Changing a minibinder against a Rhabditida PID domain-containing protein

The target was a PID domain-containing protein from Rhabditida.

Target sequence: MQSSLLACNVAYIGSVDCESLTGSECVRRAVARTVEDTQRGLSRPVSVHFKVSSQGVTLTDNTRKVFFRRHFPVNTVIFAGMDPADRKFDNYCVIGFHDSCVRNARLFAIVARKPSSMENACHVFAEFEPEQPASAVVNFINKVLFANRRS

Starting binder sequence: MTAEEAKKILKKYGYDLGAKYYGKLKNKAKELGADISEERLLRIVLAIMEDIYQNPRPGATEEELLNFMLEKLEKALSQ

Modelled complex:
């Protein structure tokens, strides 16, 4: 029987430390900061392969030049959500962009506990494939990862 | 804790570079005269990998990333 699985390309915009914060306010702050950093040339977004399963979230760097792979075990993923401010992001600047990619993209994020400490970080992404909008990715994460963690 | 257990933990989080170069980082710590536990070394390496992943360096070669890891290790140990 096939387990639930979602895999697609997204733009990785950036990450910020958020201490003990979580929830939509954590996402709002992280999106604002990472988008601002990109606009100021302080960071460069990159396309990544984004995989969600019952084991957690796996990111693979499509360019193989930034990082090879990052895995967030299911028990470390605390929150997933859309940007509450509903900002649009122009993916033209993203390393790995091509003509079939979404340009005026919606943003989403995950909040995960860091393995080196008990603090959280928020990781910000933009939808990249027309077939997989950000809302679909967030809905899948909530269904697969959080349904099993309700107390 | 053993070095192999530490590498397994790094691989669990997808920090393959940290696991790959764990031995070199441990040897560097010895060269610097550090007498630290495996657990502390692992925590330092985890933090280094988190920094690399949160602050991407597009176009960086694996050698450049290793040099960055060695630099951060030396700073962490010299406090």
């Amino acid at each position: 029987m096939q387990s639930s699985l979602l895999a697609c390309n997204v733009a990785y915009i950036g990450s910020v430390d958020c201490e003990s914060l979580t929830g939509s306010e954590c996402v709002r702050r992280a999106v604002a900061r990472t988008v601002e950093d990109t606009q100021r040339g302080l960071s460069r977004p990159v396309s990544v392969h984004f995989k969600v399963s019952s084991q957690g979230v796996t990111l693979t760097d499509n360019t193989r030049k930034v990082f090879f792979r990052r895995h967030f075990p299911v028990n470390t993923v605390i929150f997933a959500g859309m940007d509450p401010a509903d900002r649009k992001f122009d993916n033209y600047c993203v390393i790995g962009f091509h003509d079939s990619c979404v340009r005026n993209a919606r943003l989403f994020a995950i909040v995960a506990r860091k393995p080196s400490s008990m603090e959280n970080a928020c990781h910000v992404f933009a939808e990249f494939e027309p077939e997989q909008p950000a809302s679909a990715v967030v809905n899948f994460i909530n269904k697969v990862l959080f349904a099993n963690r309700r107390s | 804790m053993t070095a192999e257990e530490a590498k397994k933990i790094l691989k669990k989080y997808g920090y393959d570079l940290g696991a790959k170069y764990y031995g070199k980082l441990k040897n560097k710590a010895k060269e610097l005269g550090a007498d630290i536990s495996e657990e502390r070394l692992l925590r330092i390496v985890l933090a280094i990998m988190e920094d690399i992943y949160q602050n991407p360096r597009p176009g960086a070669t694996e050698e450049e990333l290793l040099n960055f890891m060695l630099e951060k290790l030396e700073k962490a140990l010299s406090q």

All structures here were computed, and every binding outcome was a prediction drawn from them, not a measurement.

The first variant put methionine in place of Leu46, which lay in the binder's third helix against the target's Pro115. Predicted binding was about the same, and the starting design remained the baseline. The variant could not be placed reliably on the target, so its contacts were unknown.

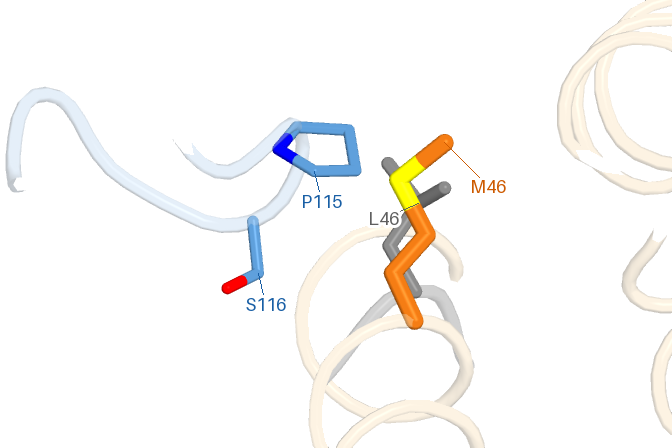
Methionine (orange) in place of Leu46 (gray), with the target's Pro115 and Ser116 (blue). Throughout, dashed lines are the polar contacts of just the one model drawn; only those that persist from model to model count as bonds in the text.

Next came valine in place of Tyr13, a first-helix residue that rested on the target's Pro73 and Pro115 and shared a backbone hydrogen bond with its His71. This was predicted to diminish binding. No dependable pose emerged, but valine may have been too short to cover the prolines as the ring had.

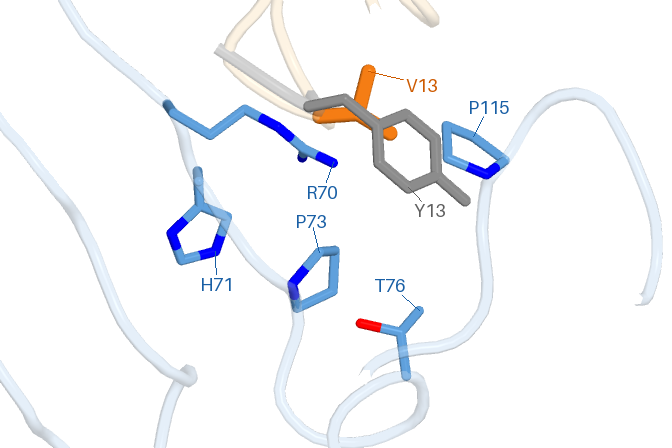
Valine in place of Tyr13, overlaid on the baseline pose, with the target's His71, Pro73 and Pro115.

Glutamine in place of Asp16, in the second helix, was paired with threonine in place of Glu50, in the third. Asp16 had formed a salt bridge with the target's Arg69, while Glu50 had no steady partner. The pair diminished predicted binding. With the pose uncertain and neither change tested alone, the cause stayed unresolved.

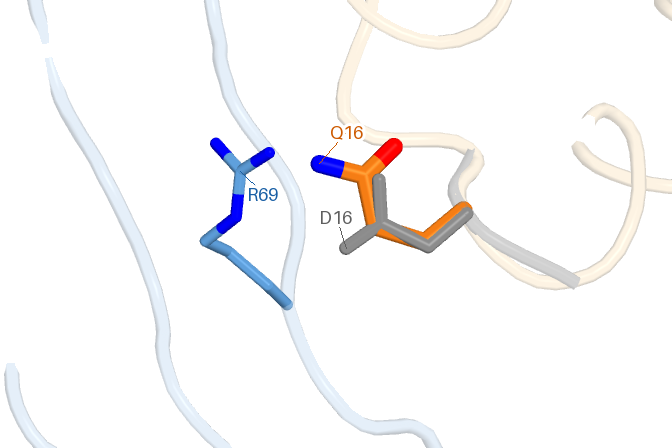
Glutamine in place of Asp16, overlaid on the baseline pose, with the target's Arg69.

Lysine then went in place of Asn55, a binder loop residue with no lasting target contact. The change was predicted to boost binding and entered the baseline. Lys55 formed a salt bridge with the target's Asp37, and the binder's Lys11, Gln54 and Pro56 gained contacts with the target's Arg69, Ser15 and Ile13, respectively, although the Asp16 salt bridge was lost. The new charge pair may have helped settle the loop against the target.

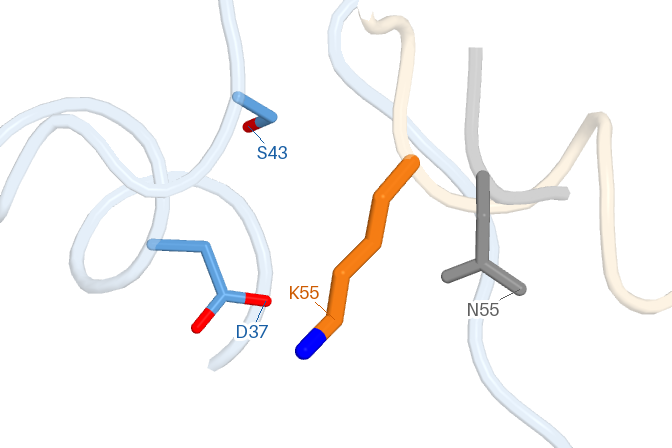
Lysine in place of Asn55, with the target's Asp37 and Ser43.

Another variant put lysine in place of Glu50, which now lay against the target's Lys114 and Pro115 and hydrogen-bonded to the backbone and side chain of its Ser116. Predicted binding diminished sharply. The pose was unreliable, but lysine cannot accept hydrogen bonds as glutamate does, and Lys114 may have repelled it.

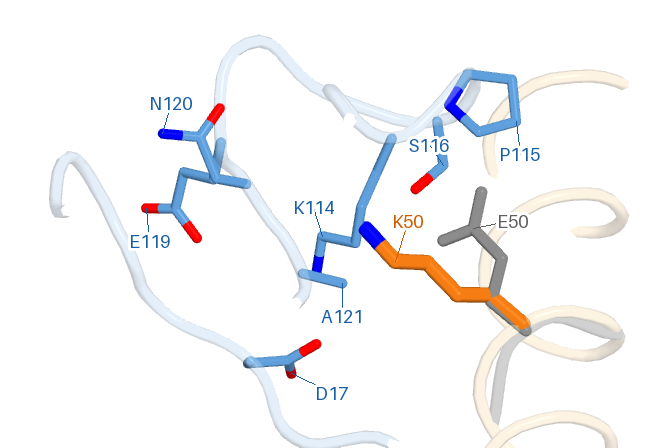
Lysine in place of Glu50, overlaid on the baseline pose, with the target's Lys114, Pro115 and Ser116.

At the end of the third helix, alanine went in place of Gln54. The glutamine had touched the target's Ser15, shared a backbone hydrogen bond with it, and hydrogen-bonded to its Asp17. Alanine was predicted to boost binding and was carried forward. The Ser15 contacts survived, while the Asp17 bond and the binder's Lys11 bond to Arg69 disappeared. A close backbone fit to the target strand perhaps mattered more than a polar side chain.

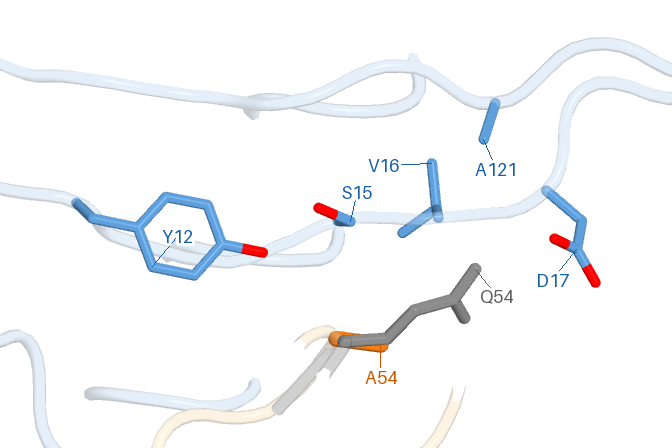
Alanine in place of Gln54, with the target's Tyr12, Ser15 and Asp17.

Valine followed in place of the new Ala54, the partner of the target's Ser15. It was predicted to diminish binding greatly. Valine still touched Ser15 but lost the backbone hydrogen bond, and the binder's Pro56 and Pro58 between them lost contacts with the target's Ile13 and Arg44. Branching so near the backbone probably disturbed both the helix end and the following loop.

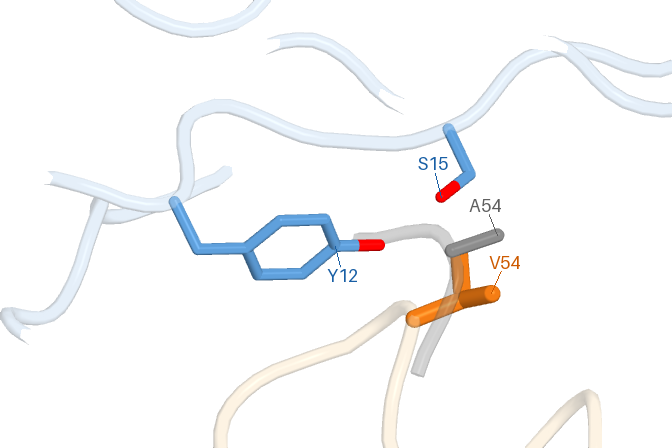
Valine in place of Ala54, with the target's Tyr12 and Ser15.

In the loop after the first helix, arginine went in place of Tyr15, which had leaned on the target's Arg70 and hydrogen-bonded to it. Modeled binding was much diminished. Arg15 still touched Arg70, bringing positive charges together, and their repulsion likely outweighed the return of the binder's Lys11 hydrogen bond.

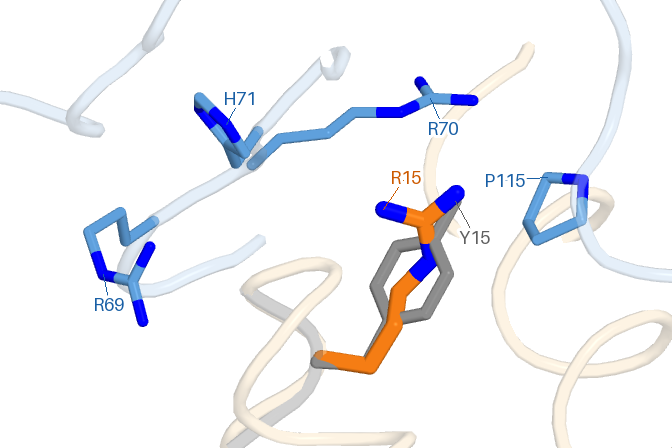
Arginine in place of Tyr15, with the target's Arg69, Arg70 and His71.

Isoleucine was then tried in place of Glu50, the hydrogen-bonding partner of the target's Ser116. The prediction was for greatly diminished binding, with no trustworthy pose. Because isoleucine is uncharged, this suggested that losing glutamate's polar interactions was costly even without added repulsion.

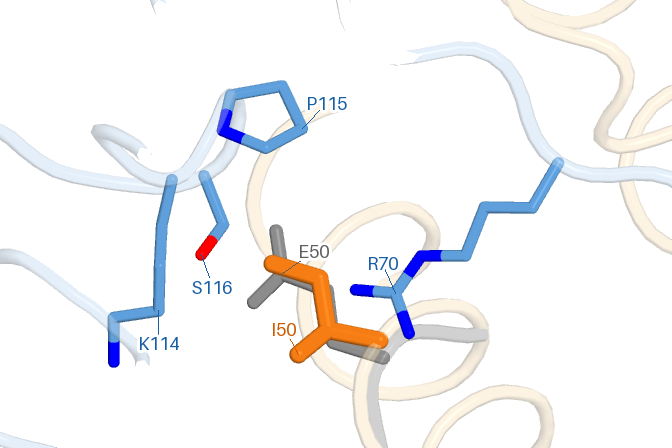
Isoleucine in place of Glu50, overlaid on the baseline pose, with the target's Lys114, Pro115 and Ser116.

The next variant had isoleucine in place of Leu46, which by then touched the target's Pro115 and Ser116. Predicted binding was essentially unchanged, and the baseline stood. Ile46 kept only the Pro115 contact, and the binder's Tyr13 lost its backbone bond to the target's His71. Neither lost contact appeared essential.

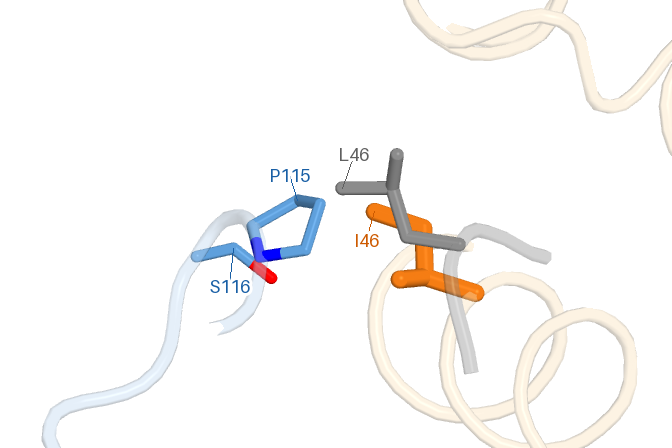
Isoleucine in place of Leu46, with the target's Pro115 and Ser116.

Alanine in place of Asn27, in the second helix, came with glutamine in place of Arg57, in the loop after the third. Neither old residue had steadily touched the target. Together they were predicted to boost binding, and both joined the baseline. Ala27 still had no steady partner, whereas Gln57 hydrogen-bonded to the backbone of the target's Leu42. That bond was a plausible contributor, though neither change was tested separately.

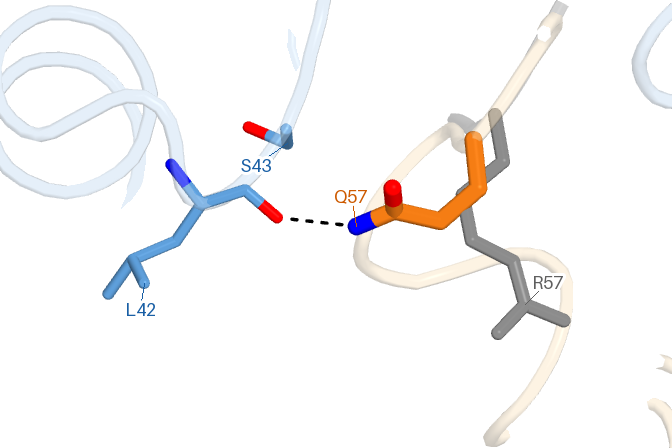
Glutamine in place of Arg57, with the target's Leu42 and Ser43.

In the third helix, methionine went in place of Ala47, which had only grazed the target's Ser116, and phenylalanine in place of Ala54, beside the target's Ser15. This combination strongly diminished predicted binding. Met47 remained marginal, while Phe54 kept the Ser15 contacts and reached the target's Lys114, Ala121 and His123. Among other shifts, the binder's Glu50 lost touch with the target's Pro115, and Tyr53 with the target's Val66. The ring may have crowded the interface despite its added contacts, but methionine could not be ruled out.

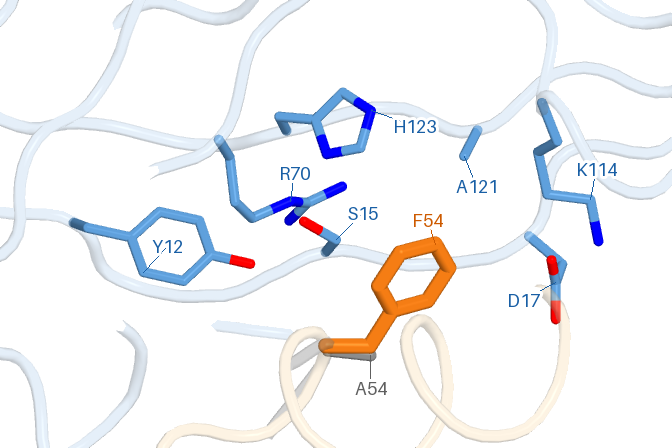
Phenylalanine in place of Ala54, with the target's Ser15, Lys114, Ala121 and His123.

Lysine in place of Glu50 was retried on the newer baseline, where glutamate still engaged the target's Lys114, Pro115 and Ser116. Again it was predicted to diminish binding severely. No reliable pose resulted, and the intervening changes had apparently not eased the need for glutamate.

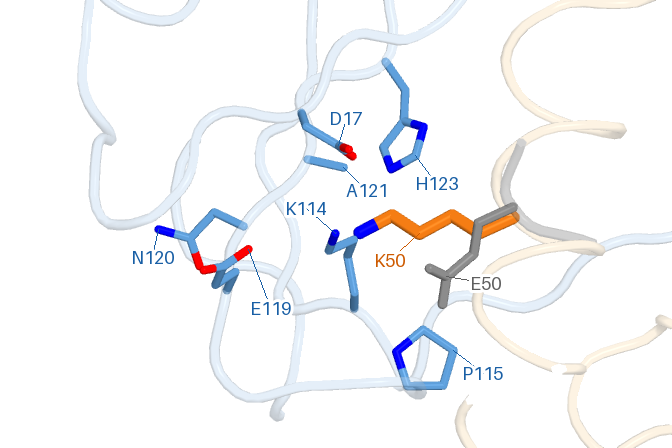
Lysine in place of Glu50, overlaid on the baseline pose, with the target's Asp17, Lys114 and Pro115.

Histidine in place of Ala54 was combined with alanine in place of Gln57. The old residues had hydrogen-bonded to the target's backbone at Ser15 and Leu42, respectively. Computed binding diminished by a wide margin. His54 held the Ser15 contacts, but the Leu42 bond vanished and the binder shifted. Its Tyr15 regained the target's Arg70, while its Pro56 and Pro58 left the target's Val66 and Arg44. Added bulk, the missing bond or both could have been responsible.

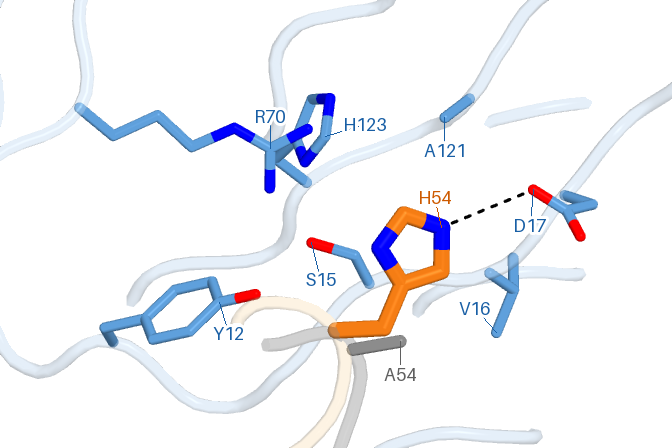
Histidine in place of Ala54, with the target's Tyr12, Ser15, Asp17 and His123.

Another third-helix pair put phenylalanine in place of Leu41, which had no steady target contact, and methionine in place of Leu46, which touched the target's Pro115 and Ser116. The variant was predicted to boost binding and became the baseline. Phe41 found no steady partner, Met46 kept leucine's, and the binder's Glu50 lost contact with Pro115. These contacts did not explain the gain. Methionine alone had been neutral, but in a different background, so phenylalanine could not be given the credit.

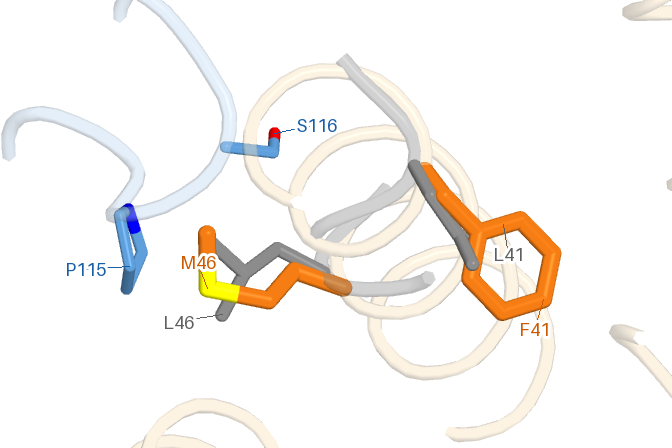
Methionine in place of Leu46 and phenylalanine in place of Leu41, with the target's Pro115 and Ser116.

Aspartate in place of the third helix's Tyr53 came with arginine in place of Gln57. The tyrosine had nestled against the target's Val66, Phe67 and Arg70, its backbone bonded to the target's Tyr12, and the glutamine had bonded to the target's Leu42. Binding was predicted to diminish steeply. Asp53 kept the backbone bond and formed a salt bridge with Arg70, but Arg57 had no steady partner. Some contacts returned elsewhere, while the binder's Pro56 and Pro58 lost the target's Val66 and Lys65. The salt bridge seemingly could not repay the combined loss of the ring and loop contacts.

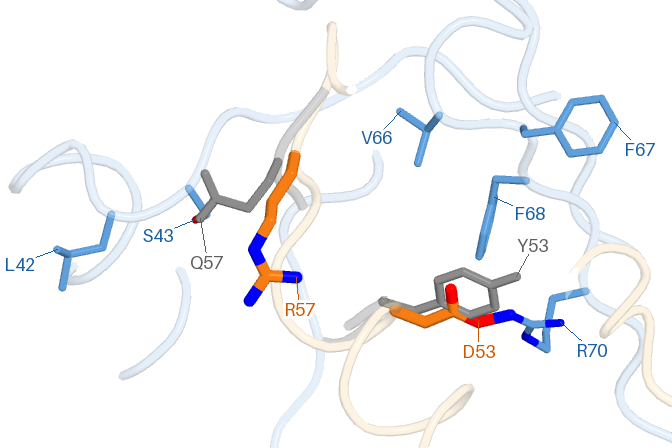
Aspartate in place of Tyr53 and arginine in place of Gln57, with the target's Leu42, Val66, Phe67 and Arg70.

The best design carried Ala27, Phe41, Met46, Ala54, Lys55 and Gln57. Together these changes were predicted to boost binding greatly over the start, and the interface was modeled with confidence.

Final binder sequence: MTAEEAKKILKKYGYDLGAKYYGKLKAKAKELGADISEERFLRIVMAIMEDIYAKPQPGATEEELLNFMLEKLEKALSQ

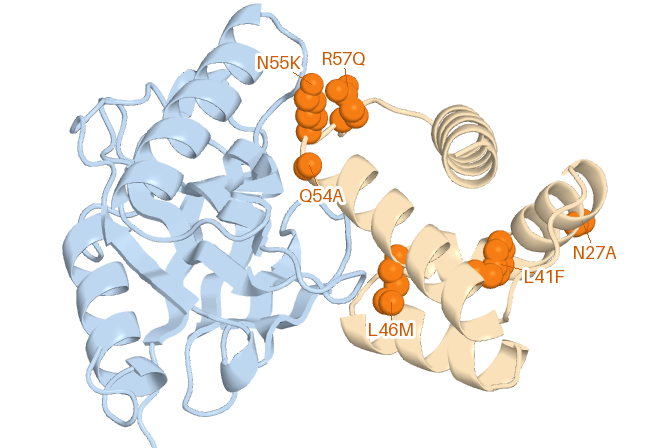
The final complex, with the target pale blue, the binder pale orange and the changed side chains as orange spheres.

Overall, the predictions favored a binder that surrounded the target's Lys114 to Ser116 loop, with tyrosines at positions 13 and 15, a medium-sized hydrophobic residue at 46, and glutamate at 50 to accept hydrogen bonds. They also favored an aromatic ring at binder position 53, against the target's Val66, Phe67 and Arg70, and a small alanine at 54, backbone to backbone with its Ser15. In the binder's following loop, Pro56 and Pro58 supplied broad packing and Gln57 reached the target's backbone. Lysine was preferred to asparagine at 55, although its salt bridge was absent from the final model. The predictions argued against positive charge at binder positions 15 and 50, a nonpolar residue at 50, valine at 13, and branching or, less certainly, bulk at 54.